User: The target is a bacterial L-rhamnose mutarotase.

Target sequence: MKRKASIMFVHQDKYEEYKQRHDDIWPEMAEALKAHGAHHYSIFLDEETGRLFAYLEIEDEEKWRKMADTEVCQRWWKSMAPLMKTNSDFSPVAIDLKEVFYLD

Starting minibinder: SEEEQLLREFERQAAAIMNAGFEEADQALARIRNQPGGGEEAERRREEEAEFTWFPIMKPAREAVRELREDYERRLEELNQ

Predicted complex (target, then binder):
Amino acid sequence: MKRKASIMFVHQDKYEEYKQRHDDIWPEMAEALKAHGAHHYSIFLDEETGRLFAYLEIEDEEKWRKMADTEVCQRWWKSMAPLMKTNSDFSPVAIDLKEVFYLD
Amino acid sequence: SEEEQLLREFERQAAAIMNAGFEEADQALARIRNQPGGGEEAERRREEEAEFTWFPIMKPAREAVRELREDYERRLEELNQ
């Protein structure tokens, strides 16, 4: 599996709602994430800056890339858009991070 | 300012495109998912049809927004010269 990490941005007045929405994640969204090969998906919040640090492991990059084309993913993005910084198609603004250390 | 006007116009147009796509998709999928007929085969068929309906509506919408952003960025550069 490959490890992926990124930074996203939640609005400072929306921290509690962001967490609540993920605690109540749509079952279909969770199923889609798993079906597209996602594992060990964690999101950490730096409350001082509003940065979200996402980490996950994926089975296959091509399989994972197709997640963005799904109905459930695009509806989820639109529903979350008021809480966070997004691109004009409602996808989250994201900065991909480079892995510089790994210890198994 | 002129920069603020360009940004607001871009944002308004991009939102309109995306919302129109979601509205078109909502209507099409509602018709598919409300078709008469029960049972596992009918439900499977409706789900397959819905899957094949979403992508052709939303992919062009997302592409149009990307092109609109490129146009906005070009116009912003021209304004700042």
């Amino acid at each position: 599996m490959k490890r992926k990490a990124s930074i996203m941005f939640v609005h400072q007045d929306k921290y509690e709602e962001y967490k609540q929405r993920h605690d109540d994640i749509w079952p279909e969204m969770a199923e889609a994430l798993k079906a597209h090969g996602a594992h060990h998906y964690s999101i950490f919040l730096d409350e001082e800056t509003g940065r979200l640090f996402a980490y996950l492991e994926i089975e296959d990059e091509e399989k994972w890339r197709k997640m963005a084309d799904t109905e459930v993913c695009q509806r989820w993005w639109k529903s979350m858009a008021p809480l966070m910084k997004t691109n004009s198609d409602f996808s989250p603004v994201a900065i991909d991070l480079k892995e510089v250390f790994y210890l198994d | 300012s002129e920069e603020e006007q360009l940004l607001r116009e871009f944002e308004r147009q991009a939102a309109a495109i995306m919302n129109a796509g979601f509205e078109e998709a909502d209507q099409a999928l509602a018709r598919i998912r409300n078709q008469p007929g029960g049972g596992e085969e009918a439900e499977r068929r409706r789900e397959e049809e819905a899957e094949f309906t979403w992508f052709p509506i939303m992919k062009p919408a997302r592409e149009a927004v990307r092109e609109l952003r490129e146009d906005y960025e070009r116009r912003l550069e021209e304004l700042n010269q």

Every structure and binding effect discussed here comes from computation rather than measurement. What does the binder substitution D26E do?

Advisor: It is predicted to be strongly deleterious. Asp26, on the binder's first helix, forms a salt bridge with target Arg75, whereas Glu26 makes no lasting contact. The charge is unchanged, so the extra methylene probably misplaces the carboxylate. Elsewhere, binder Phe10 meets target Ser88, and binder Glu51 approaches the like-charged target Glu71.

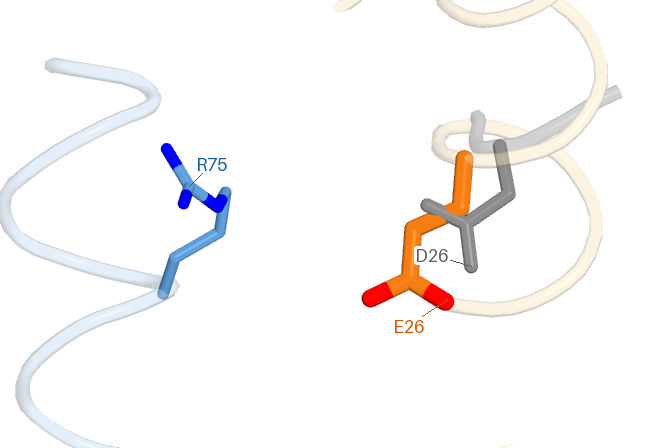
D26E beside target Arg75, with the old side chain gray, the new one orange and target residues blue. The close-ups each come from a single predicted structure, whose polar contacts are dashed; the text counts only contacts that most of the models share.

User: What about R69Q, on the second helix?

Advisor: This mutant is a better predicted binder and becomes the running best. Neither Arg69 nor Gln69 touches the target consistently, and the only new feature puts binder Glu47 near target Glu71, a like charge. The contacts leave the gain unexplained.

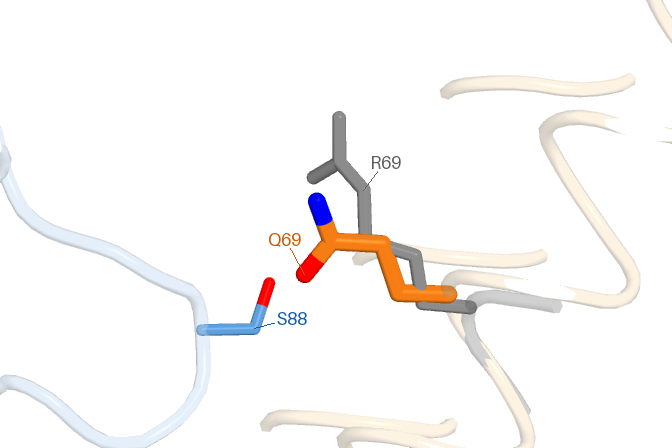
R69Q with target Ser88.

User: And F22H on that background?

Advisor: A much poorer predicted binder results. Phe22, on the first helix, nestles among target Gln74, Arg75, Lys78 and Phe90, and with histidine the binder cannot be placed reliably. A smaller, polar ring probably covers this aromatic and aliphatic surface less well.

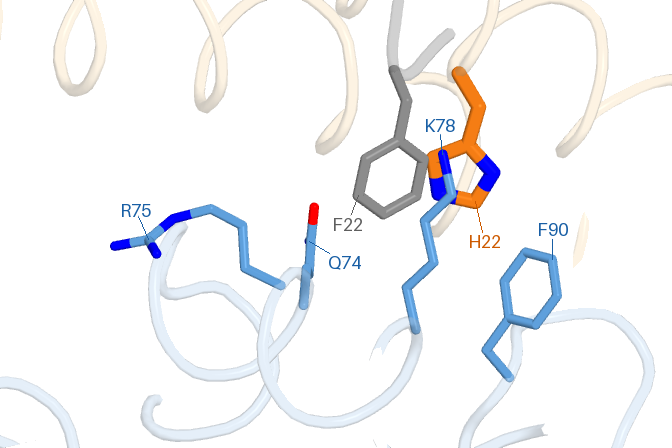
F22H among target Gln74, Arg75, Lys78 and Phe90.

User: How does L29F fare?

Advisor: It is predicted to be highly deleterious. Leu29, on the first helix, rests against target Glu71, as does the new ring. Binder Arg33 loses its salt bridge to Glu71, while binder Phe10 reaches target Ser88 and binder Asn19 hydrogen-bonds to target Lys78. The bulky ring may shift how the helix sits.

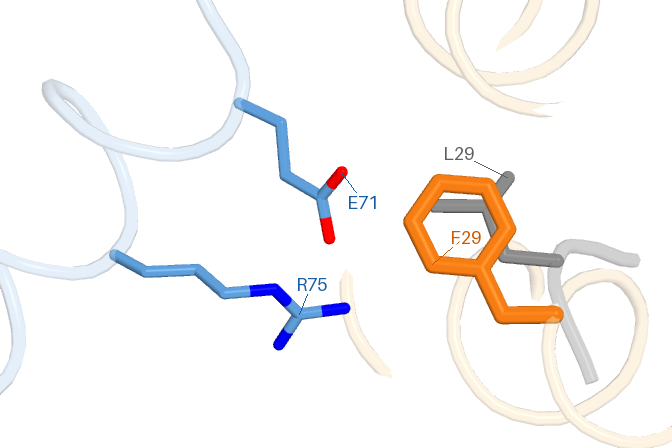
L29F near target Glu71 and Arg75.

User: What happens with D26K?

Advisor: The mutant is a far poorer predicted binder, with no dependable bound arrangement. Lysine puts a positive charge where aspartate pairs with target Arg75, presumably turning attraction into repulsion.

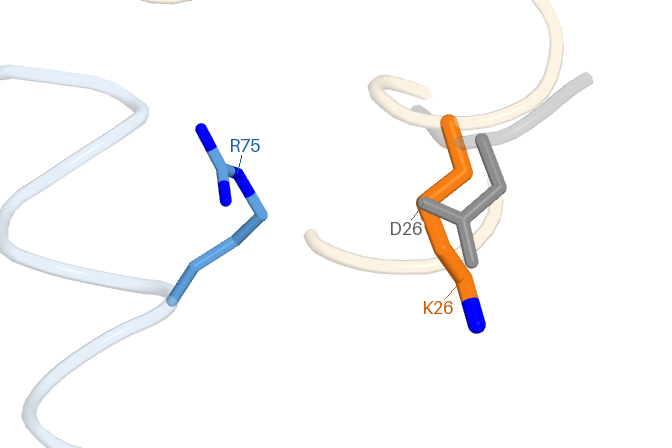
D26K with target Arg75.

User: And L29Q?

Advisor: This is predicted to be neutral, so the running best keeps Leu29. Glutamine trades leucine's packing for hydrogen bonds to target Glu71 and Arg75, which may offset losing binder Arg33's salt bridge. That bridge also disappears with phenylalanine, so its loss alone cannot explain either outcome.

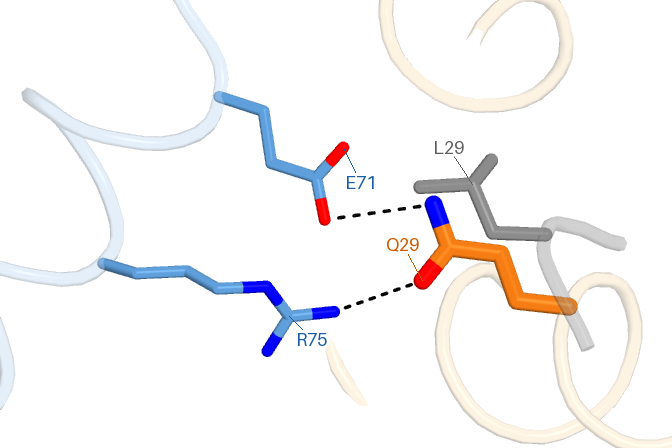
L29Q alongside target Glu71 and Arg75.

User: What about L29R?

Advisor: It gives a poorer predicted binder. Arg29 forms a salt bridge with target Glu71, but binder Arg33 gives up its own, so the pairing merely changes hands. Leucine's packing is gone, and the added positive charge may sit uneasily near target Arg75.

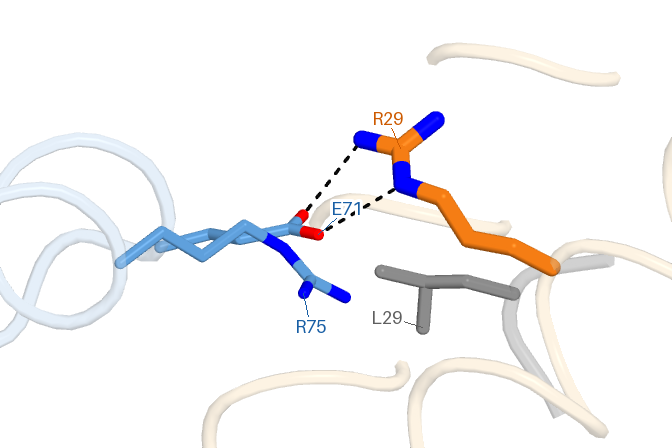
L29R with target Glu71 and Arg75.

User: How does F22Y compare with the running best?

Advisor: It is predicted to be severely deleterious. Phenylalanine's contacts with target Gln74, Arg75, Lys78 and Phe90 give way to an uncertain placement of the whole binder. Tyrosine adds only a hydroxyl, so together with histidine it suggests a snug site that dislikes polar ring atoms.

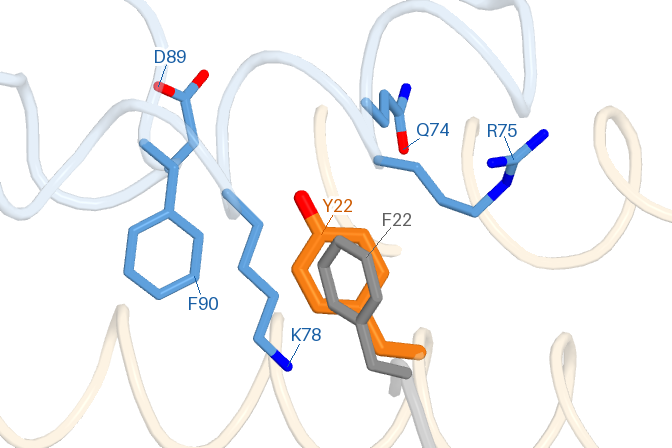
F22Y surrounded by target Gln74, Arg75, Lys78, Asp89 and Phe90.

User: What does F55R do?

Advisor: It makes a much poorer predicted binder. Phe55, on the second helix, lies against target Asp69. Arginine could in principle pair with that carboxylate, yet no trustworthy complex emerges, and the contacts do not reveal why.

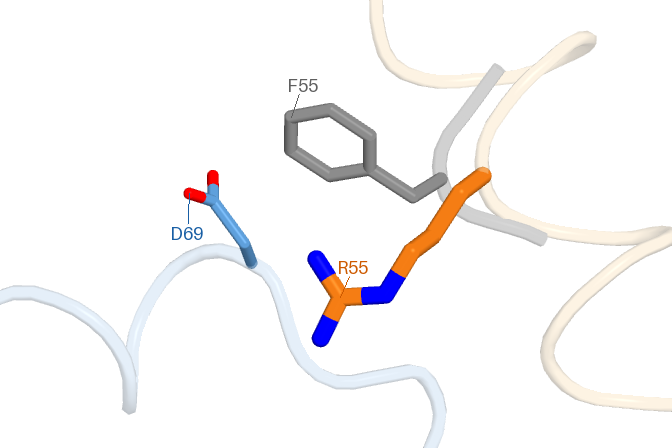
F55R next to target Asp69.

User: And R66E?

Advisor: The substitution is predicted to be strongly deleterious. Arg66, on the second helix, has no persistent target contact here, yet glutamate leaves the binding mode unresolved. Contacts offer no explanation, though the charge reversal may disfavor approach to an acidic part of the target.

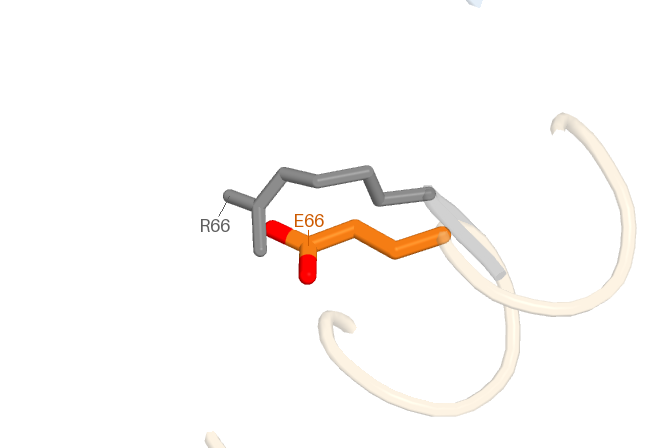
R66E laid onto the earlier design's pose, with no target residue near enough to draw.

User: What about V65A?

Advisor: This mutant is a better predicted binder and takes over as the running best, with R69Q retained. Val65, on the second helix, touches Ser88 in a target loop. Alanine keeps that contact and adds a backbone hydrogen bond to Ser88, as does binder Arg66. Binder Phe10 also meets Ser88, and binder Arg62 leans against target Gln74. Removing valine's branches probably lets the helix settle closer to the loop.

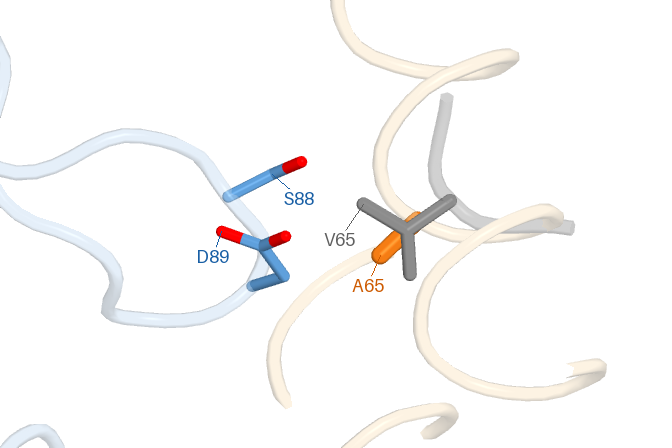
V65A with target Ser88 and Asp89.

User: How does R66E behave with Ala65 present?

Advisor: It is a far poorer predicted binder here too. In this background, Arg66 forms a salt bridge with target Asp89, hydrogen-bonds to Ser88 and Ser91, and lies against Asn87. Glu66 only grazes Ser88, and binder Gln69 loses its hold on Asn87. Repulsion from Asp89 would fit the result in both backgrounds.

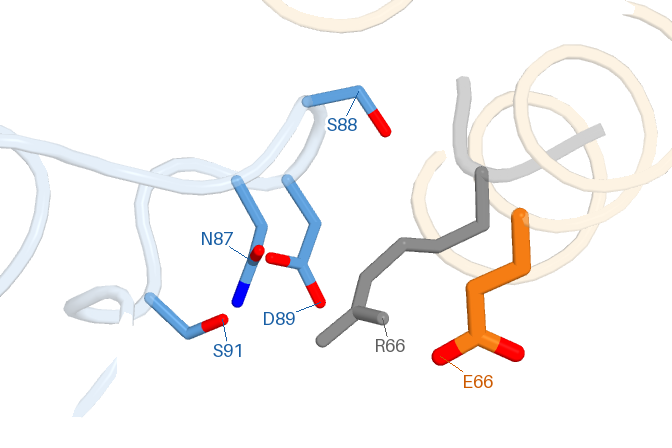
R66E with target Asn87, Ser88, Asp89 and Ser91.

User: And F55P?

Advisor: The change is predicted to be neutral and is not carried forward. Proline only brushes target Asp69, where phenylalanine sits against it, but binder Lys59 gains a salt bridge to Asp69 that may compensate. The ring thus seems dispensable, so its removal alone is unlikely to explain the arginine result.

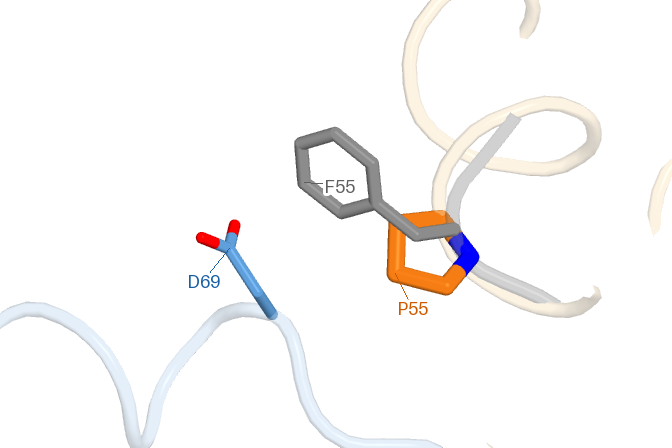
F55P beside target Asp69.

User: What is the effect of R62W?

Advisor: It is predicted to be highly deleterious. Arg62, on the second helix, forms salt bridges with target Asp69 and Asp89 and touches Gln74. With tryptophan, the docking becomes unreliable, probably because a bulky neutral ring cannot satisfy those carboxylates.

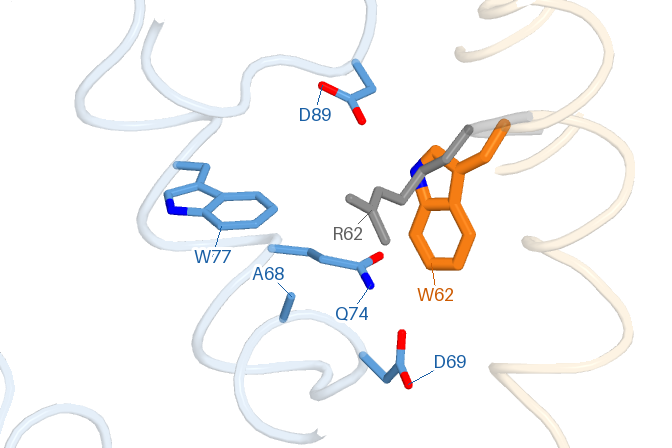
R62W laid onto the earlier design's pose, near target Ala68, Asp69, Gln74, Trp77 and Asp89.

User: What about Q69E?

Advisor: A poorer predicted binder comes out of it. In the running best, Gln69 touches and hydrogen-bonds to target Asn87 and Ser88, including the Ser88 backbone. Glutamate keeps Ser88 but loses Asn87, and the contacts of binder Leu29 with target Glu71 and binder Arg62 with target Gln74 lapse. The likely causes are the missing amide donor and a negative charge near an acidic loop.

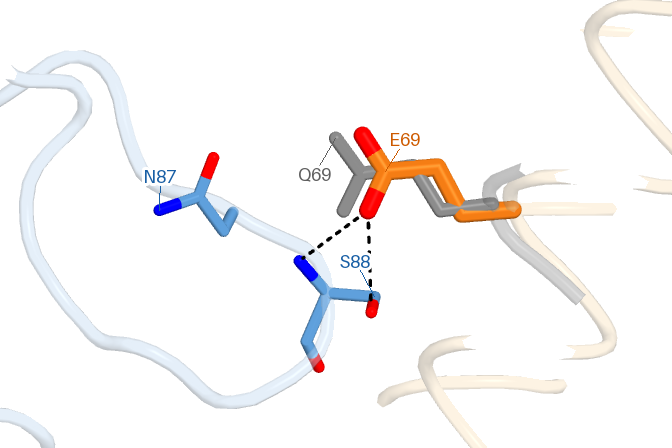
Q69E with target Asn87 and Ser88.

User: And A30H?

Advisor: It is predicted to be neutral, leaving the running best unchanged. Neither alanine nor histidine at this first-helix position engages the target steadily, which probably explains the indifference.

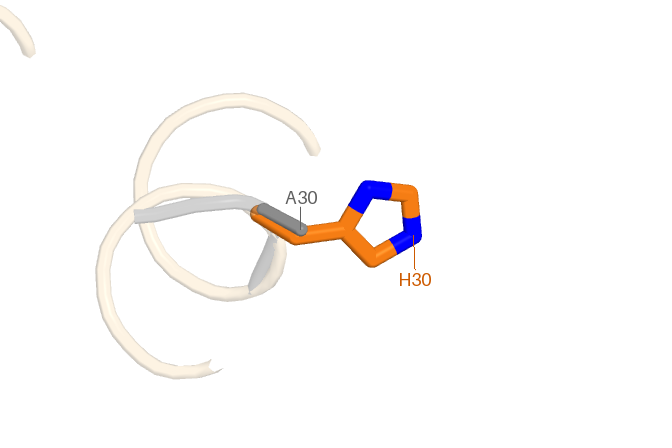
A30H, with no target residue close enough to show.

User: Which design is best overall?

Advisor: The one carrying R69Q and V65A. It is a far better predicted binder than the start, and its interface is modelled with confidence.

Its sequence is: SEEEQLLREFERQAAAIMNAGFEEADQALARIRNQPGGGEEAERRREEEAEFTWFPIMKPAREAARELQEDYERRLEELNQ

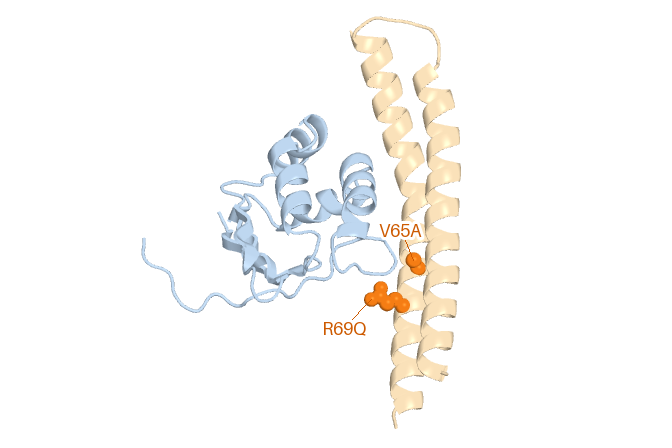
The final complex, with the target pale blue, the binder pale orange and the side chains changed from the start as orange spheres.

User: What does this target want from a binder?

Advisor: On the binder's first helix, the predictions favor phenylalanine at 22, against target Gln74, Arg75, Lys78 and Phe90, and the short aspartate at 26, paired with Arg75. Position 29, beside target Glu71, accepts leucine or glutamine. Binder Phe10, Met18, Arg33 and Trp54 also contact the target, though their importance is untested.

On the second helix, they favor arginines at 62 and 66 to meet the target's aspartates, a small alanine at 65 against Ser88, and a neutral glutamine at 69 to hydrogen-bond with Asn87 and Ser88. Position 55 tolerates phenylalanine or proline.

They disfavor polar rings at 22, a longer or positive side chain at 26, phenylalanine or arginine at 29, arginine at 55, tryptophan at 62, and negative charge at 66 or 69, facing the target's Asp89 loop.